A tryptophan stood out from one helix of our target, a MarR family winged helix-turn-helix transcriptional regulator from an unclassified Gordonia. Facing it was a 63-residue minibinder. Every structure and outcome you will meet here was computed, and none was measured at the bench.

The target: MSVSDDELVDRLFAALAKYHRLRDRALTRASQATGGTTEPAAYRALIMLKDGPLRSGELAQALSSDPSTVSRHVAHLVGEGLVRREADPIDGRAHRLVLTEAGWATLGRMVEYRRTMGASLVGEWAPGELERFVTLLDRFVTAVEAEISHSPTIPTEGAP

The starting binder: MSRKEELAALFKKHGPHFRRMVEAALKLNGGKLSLDEVIKANAPYLEKRYGVTLEEAREFFAR

Backbone model:
């Protein structure tokens, strides 16, 4: 690996950090554009729930956020009618968080907003550039997932 | 302007956007919701933003 490769790696992680900060601002604008006032963390919670119901603790773990912060976001989403609580079928005293019909509709509006923004961001890219970028990014994210799973300090399995 | 003319103008201008929103929700829910359920779930947004009632939205998607 050359010195140039070290510089490119540094620039890669700097770009990712900047994207992470900008993503929260983009979610806020998307929420406003689709008629909502939801904070970015709450929209990330909606995204987590699209793959199925979660208990509040599971959601907090998925978001890497403390339970009290997640509880506040959940209360807001329930108040907006985007998420509902239901009794866990195995433990009736426990509750699971589920997307409502309005929650799914909100995600649809967010996806459409993102696609419109994406067309603006990459619309003048040369043919094939977006596909190459996505392919490389996907490979990088997969490598990051693998590295995190092999770390001794990171849980590799969730407790049932 | 008559309501029919208003709706024609609204759906000409915004109809493709409405279809894409509904398509995205249908794809994301993986078949858990019907087309009508997705239309109903979007109706409050459409009513507040564009003044389109649920029945008018259903008529648009029936075309």
């Amino acid at each position: 690996m050359s010195v140039s490769d070290d510089e490119l790696v540094d620039r890669l992680f700097a770009a990712l950090a900047k994207y992470h900060r900008l993503r929260d601002r983009a979610l806020t604008r998307a929420s406003q554009a689709t008629g909502g006032t939801t904070e970015p963390a709450a929209y990330r919670a909606l995204i987590m729930l699209k793959d199925g119901p979660l208990r509040s603790g599971e959601l907090a773990q998925a978001l890497s956020s403390d339970p009290s912060t997640v509880s506040r976001h959940v209360a807001h989403l329930v108040g907006e009618g985007l998420v509902r609580r239901e009794a866990d079928p195995i433990d009736g005293r426990a509750h699971r968080l589920v997307l409502t019909e309005a929650g799914w509709a909100t995600l649809g509006r967010m996806v459409e907003y993102r696609r419109t923004m994406g067309a603006s961001l990459v619309g003048e890219w040369a043919p094939g550039e977006l596909e190459r970028f996505v392919t490389l990014l996907d490979r990088f994210v997969t490598a990051v997932e693998a590295e995190i799973s092999h770390s001794p300090t990171i849980p590799t399995e969730g407790a049932p | 302007m008559s309501r029919k003319e208003e709706l024609a103008a609204l759906f000409k201008k915004h109809g493709p956007h409405f279809r894409r929103m509904v398509e995205a929700a249908l794809k994301l829910n993986g078949g858990k919701l019907s087309l009508d359920e997705v239309i109903k779930a979007n109706a409050p947004y459409l009513e507040k933003r564009y003044g389109v009632t649920l029945e008018e939205a259903r008529e648009f998607f029936a075309r």

That tryptophan, W104, shared its helix with E101, G108, R109, V111 and E112, and the binder met this stretch with two helices and the loop between them. Each step made substitutions in the parent, meaning the best design so far.

## Step 1: N29S and L35K

We checked N29S with L35K in silico, and it looked like a downgrade. Binder N29 had rested against target W104, while L35 had no steady target contact. The variant could not be placed reliably, and we could not separate the two effects.

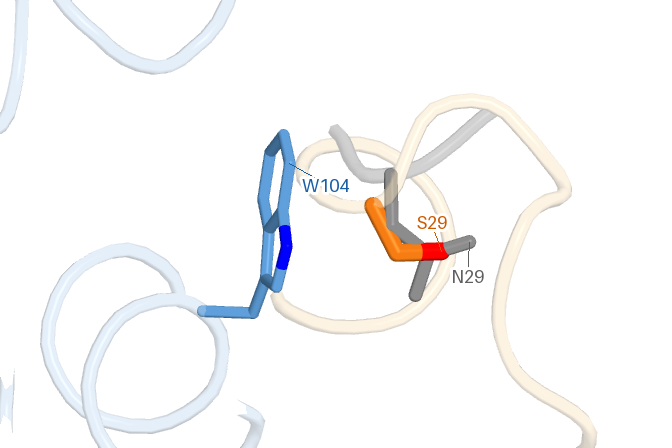
N29S near target W104, overlaid on the parent's pose, with the old side chain gray, the new one orange and target residues blue. In every panel, a dashed line is a polar contact in that particular model; only those that persist from model to model count as bonds in the text.

## Step 2: M21K and A24Y

With M21K and A24Y, predicted binding deteriorated sharply. On the binder's first helix, M21 had lain against target R109 and E112, and A24 against G108 and V111. No dependable pose emerged. Lysine may have been repelled by R109, or tyrosine may have been too bulky.

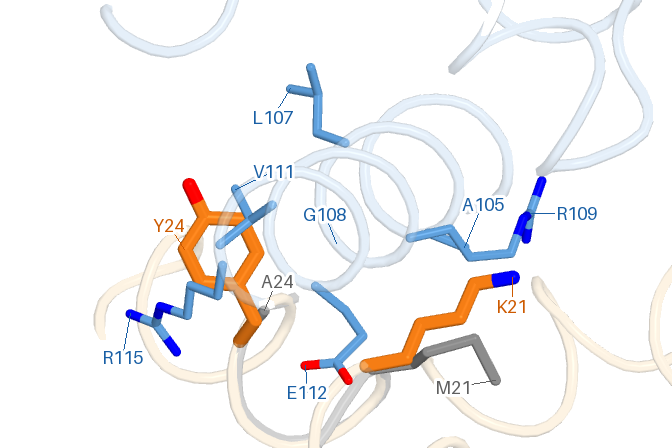
M21K and A24Y overlaid on the parent's pose, near target G108, R109, V111 and E112.

## Step 3: A41T

A41T seemed to strongly disfavor complex formation in the prediction. A41, on the binder's second helix, had touched target E101, and with threonine the pose became uncertain. A branched side chain perhaps crowded that spot or suited the helix less well.

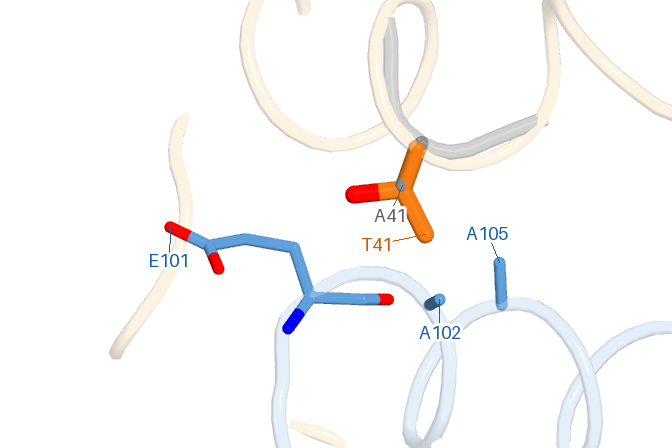
A41T overlaid on the parent's pose, near target E101, A102 and A105.

## Step 4: F18L and N29S

Predicted binding after F18L and N29S was weaker, with no trustworthy pose. Binder F18 had made no steady target contact. Suspicion fell on N29S beside target W104, shared with step 1, though it was not isolated here.

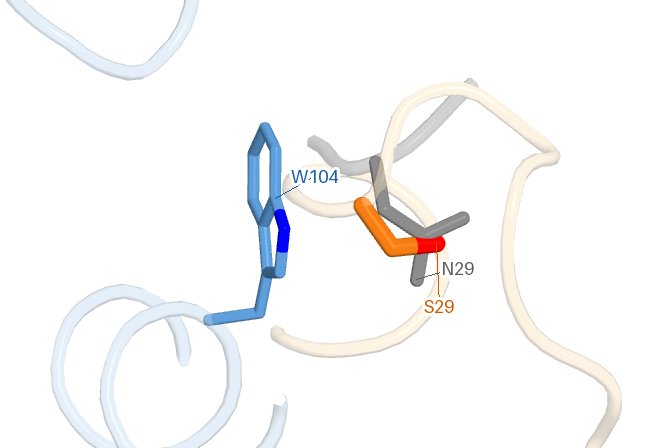
N29S overlaid on the parent's pose, beside target W104.

## Step 5: H17S and A24S

The variant with H17S and A24S was predicted to bind far better, and it became the parent. Binder S17 kept histidine's contact with target E112 and added a hydrogen bond to it. S24 stayed against target G108 and V111 and hydrogen-bonded to R115, while binder K27 no longer sat near that like-charged arginine. We could not yet credit either serine.

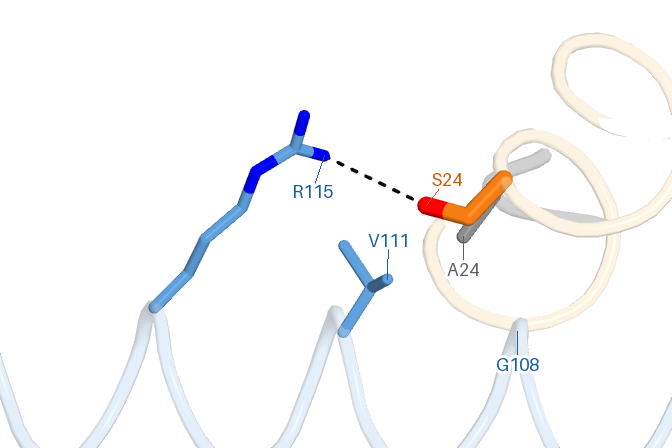
A24S with target G108, V111 and R115.

## Step 6: A25F and Y45I

In silico, A25F with Y45I looked like a major downgrade and gave no reliable pose. Binder A25 had only grazed target W104, A105 and G108, possibly leaving too little room for a ring. Y45 had leaned on target T34 and R109, so either substitution could have hurt.

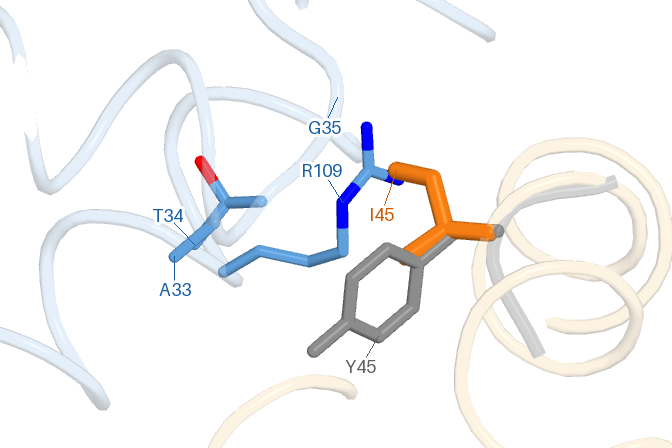
Y45I overlaid on the parent's pose, near target A33, T34, G35 and R109.

## Step 7: R20L and N29G

With R20L and N29G, modelled binding deteriorated badly, and the binder's placement was unresolved. Leucine could not form binder R20's salt bridge to target E112, and glycine left no side chain to meet target W104. Either loss might have been responsible.

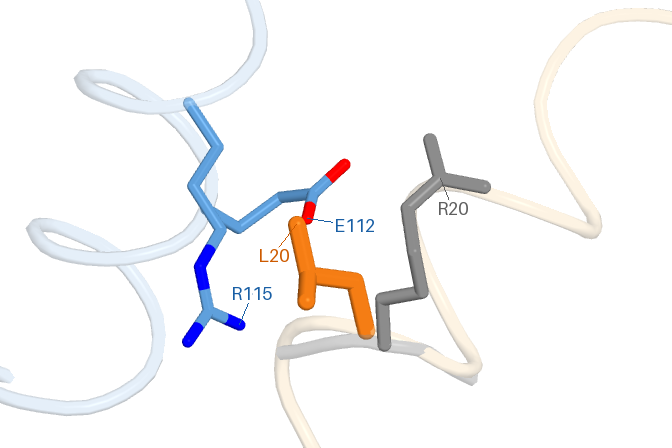
R20L overlaid on the parent's pose, near target E112 and R115.

## Step 8: S17H

S17H seemed to disfavor the computed complex. The restored histidine both touched and hydrogen-bonded to target E112, just as serine had, so the contacts did not explain the drop. Perhaps the smaller residue simply fitted more easily.

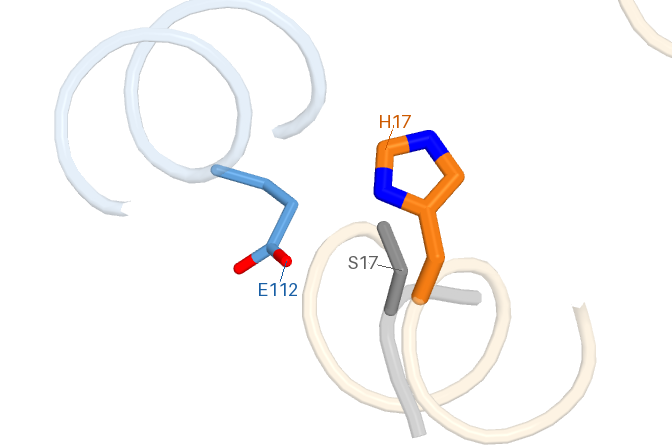
S17H with target E112.

## Step 9: N29V

Predicted binding after N29V was much weaker, and no convincing pose remained. This time binder position 29 changed alone. Valine is hydrophobic but branched, and it may have matched target W104 less well than asparagine's flat amide.

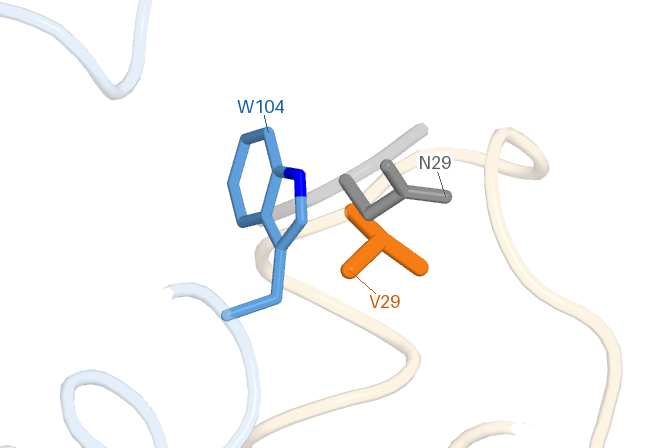
N29V with target W104.

## Step 10: A25M and N29F

The variant with A25M and N29F was predicted to bind far worse and could not be positioned with confidence. Both substitutions added bulk where the binder's first helix met target W104. Crowding was plausible, though we could not blame either alone.

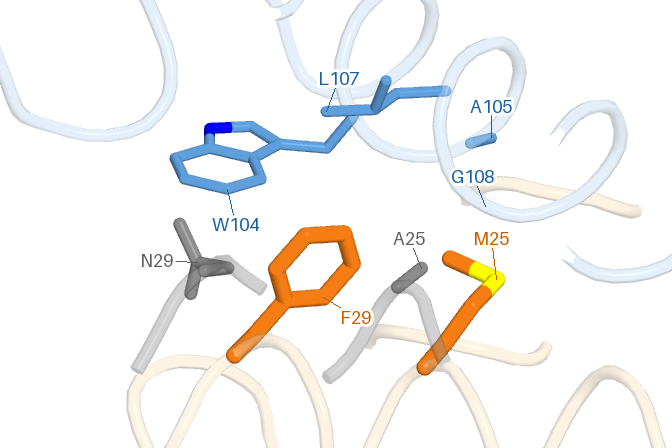
A25M and N29F with target W104, A105, L107 and G108.

## Step 11: Y45I

Checked alone in silico, Y45I looked like a downgrade. Isoleucine still touched target R109 but lost T34, and binder S17 also lost its contacts with target E112. Tyrosine's longer reach may have steadied the whole interface. The drop was milder than in step 6, suggesting that A25F had added harm there.

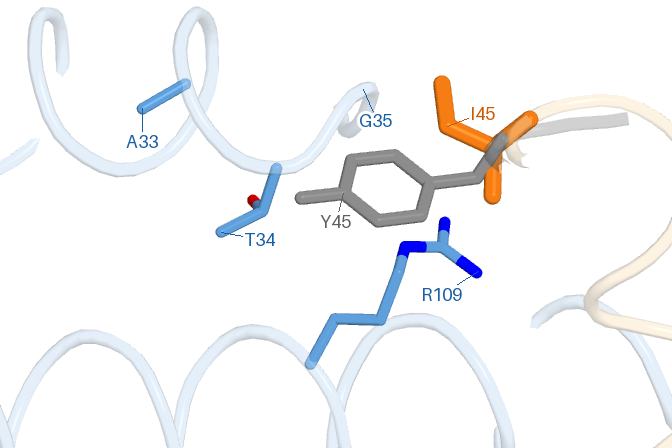
Y45I with target A33, T34, G35 and R109.

## Step 12: S24A

With S24A, predicted binding improved, giving us a new parent. Alanine kept the contacts with target G108 and V111 and gave up the hydrogen bond to R115. Its methyl group probably suited that nonpolar patch better. The design now differed from the start only by H17S, which therefore deserved the credit in step 5.

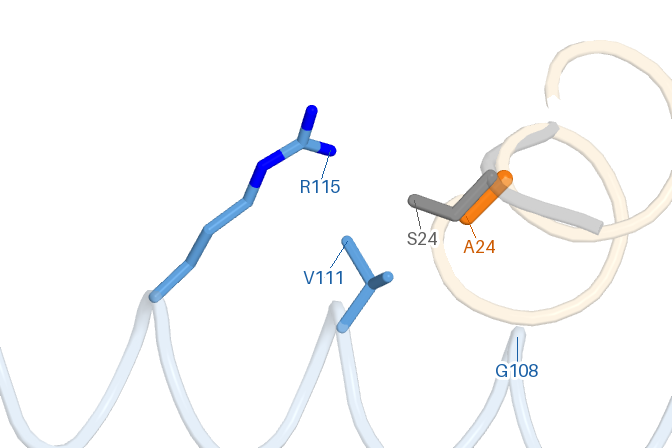
S24A with target G108, V111 and R115.

## Step 13: N29S

N29S by itself seemed to strongly disfavor the modelled complex, leaving no credible pose. Serine is polar like asparagine, so polarity alone was apparently not enough beside target W104. Asparagine's particular shape may have mattered, either against the ring or in finishing the binder's first helix.

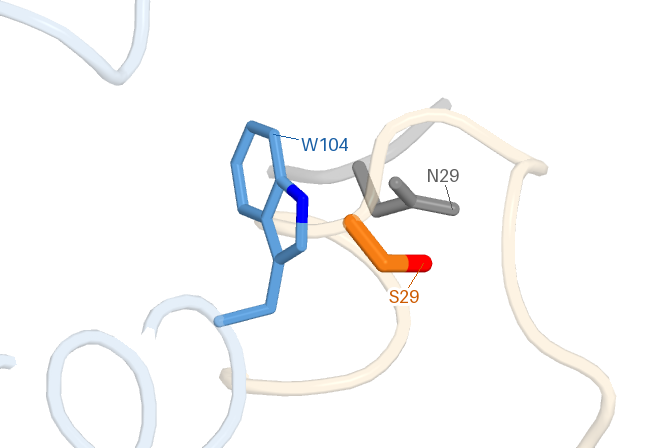
N29S overlaid on the parent's pose, next to target W104.

## Step 14: S17H and N29S

Computed binding after S17H and N29S was much weaker, again without a dependable pose. These replaced binder residues that had contacted target E112 and W104, respectively. Each had already hurt alone, and combining them brought no rescue.

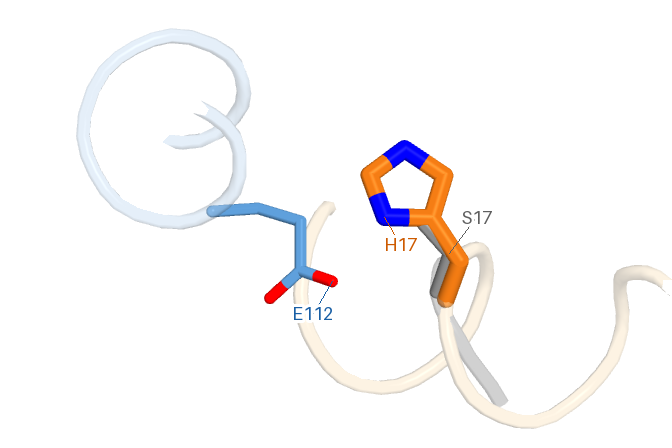
S17H overlaid on the parent's pose, beside target E112.

## Step 15: R49F

The R49F variant was predicted to bind about as well as the parent, which we retained. On the binder's second helix, R49 had hydrogen-bonded to the backbone of target A33, whereas phenylalanine settled against G35 in a target loop. The exchange appeared roughly even.

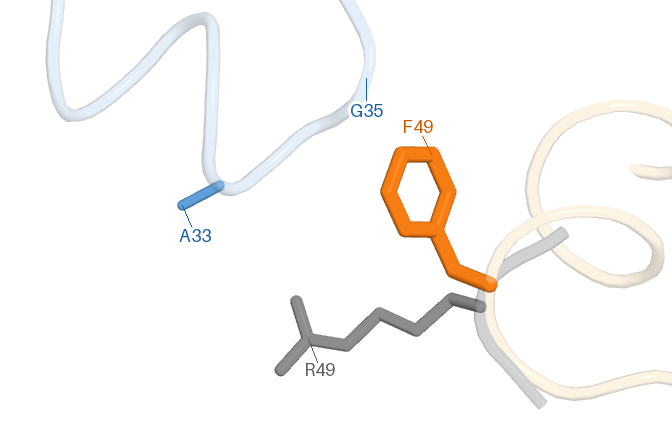
R49F with target A33 and G35.

## Step 16: R49F and V52I

In silico, R49F with V52I looked like an upgrade, and both were carried forward. F49 again traded the bond to target A33 for contact with G35, which binder Y45 ceased to touch. Comparison with step 15 pointed to V52I, at least alongside F49. Yet neither valine nor isoleucine in that binder loop steadily touched the target, so any benefit was presumably indirect.

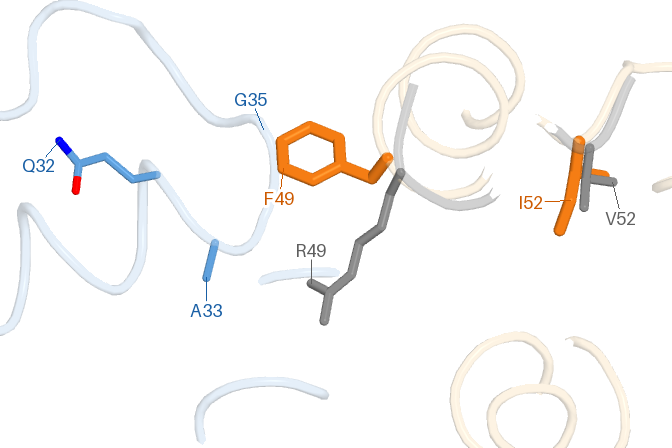
R49F and V52I with target Q32, A33 and G35.

## Step 17: M21F

With M21F, predicted binding deteriorated steeply. Phenylalanine touched target R109 and E112 just as methionine had, so the contacts offered no explanation. Possibly a flexible chain fitted those long side chains better than a rigid ring.

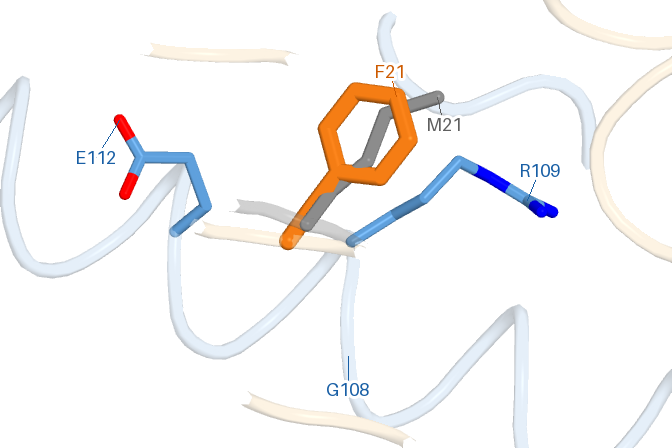
M21F with target G108, R109 and E112.

## What the target wanted

The best design came from step 16 and carried H17S, R49F and V52I. It had a confidently modelled interface and was predicted to bind far better than the start.

Its sequence: MSRKEELAALFKKHGPSFRRMVEAALKLNGGKLSLDEVIKANAPYLEKFYGITLEEAREFFAR

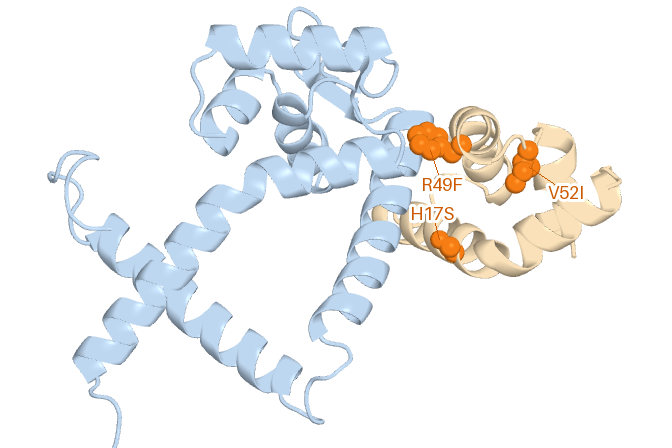
The final complex, with the target pale blue, the binder pale orange and side chains that differ from the start as orange spheres.

Around target E112, the predictions favored a small hydrogen-bonding serine at binder position 17 and flexible methionine at 21, alongside R20's salt bridge. Against target G108 and V111, they favored small, nonpolar A24. At target W104 they favored N29, accompanied by L28 and L33, which were never varied.

On the binder's second helix, they favored little A41 against target E101 and aromatic Y45 spanning T34 and R109, with the untested N42 hydrogen-bonding to R109. Phenylalanine at 49 came out ahead only with isoleucine at 52.

The predictions argued against replacing N29, shortening Y45, or adding bulk at 17, 21 or 41, and less certainly at 24 and 25, where larger residues were tried only in pairs. They favored a close fit, even at the price of a hydrogen bond.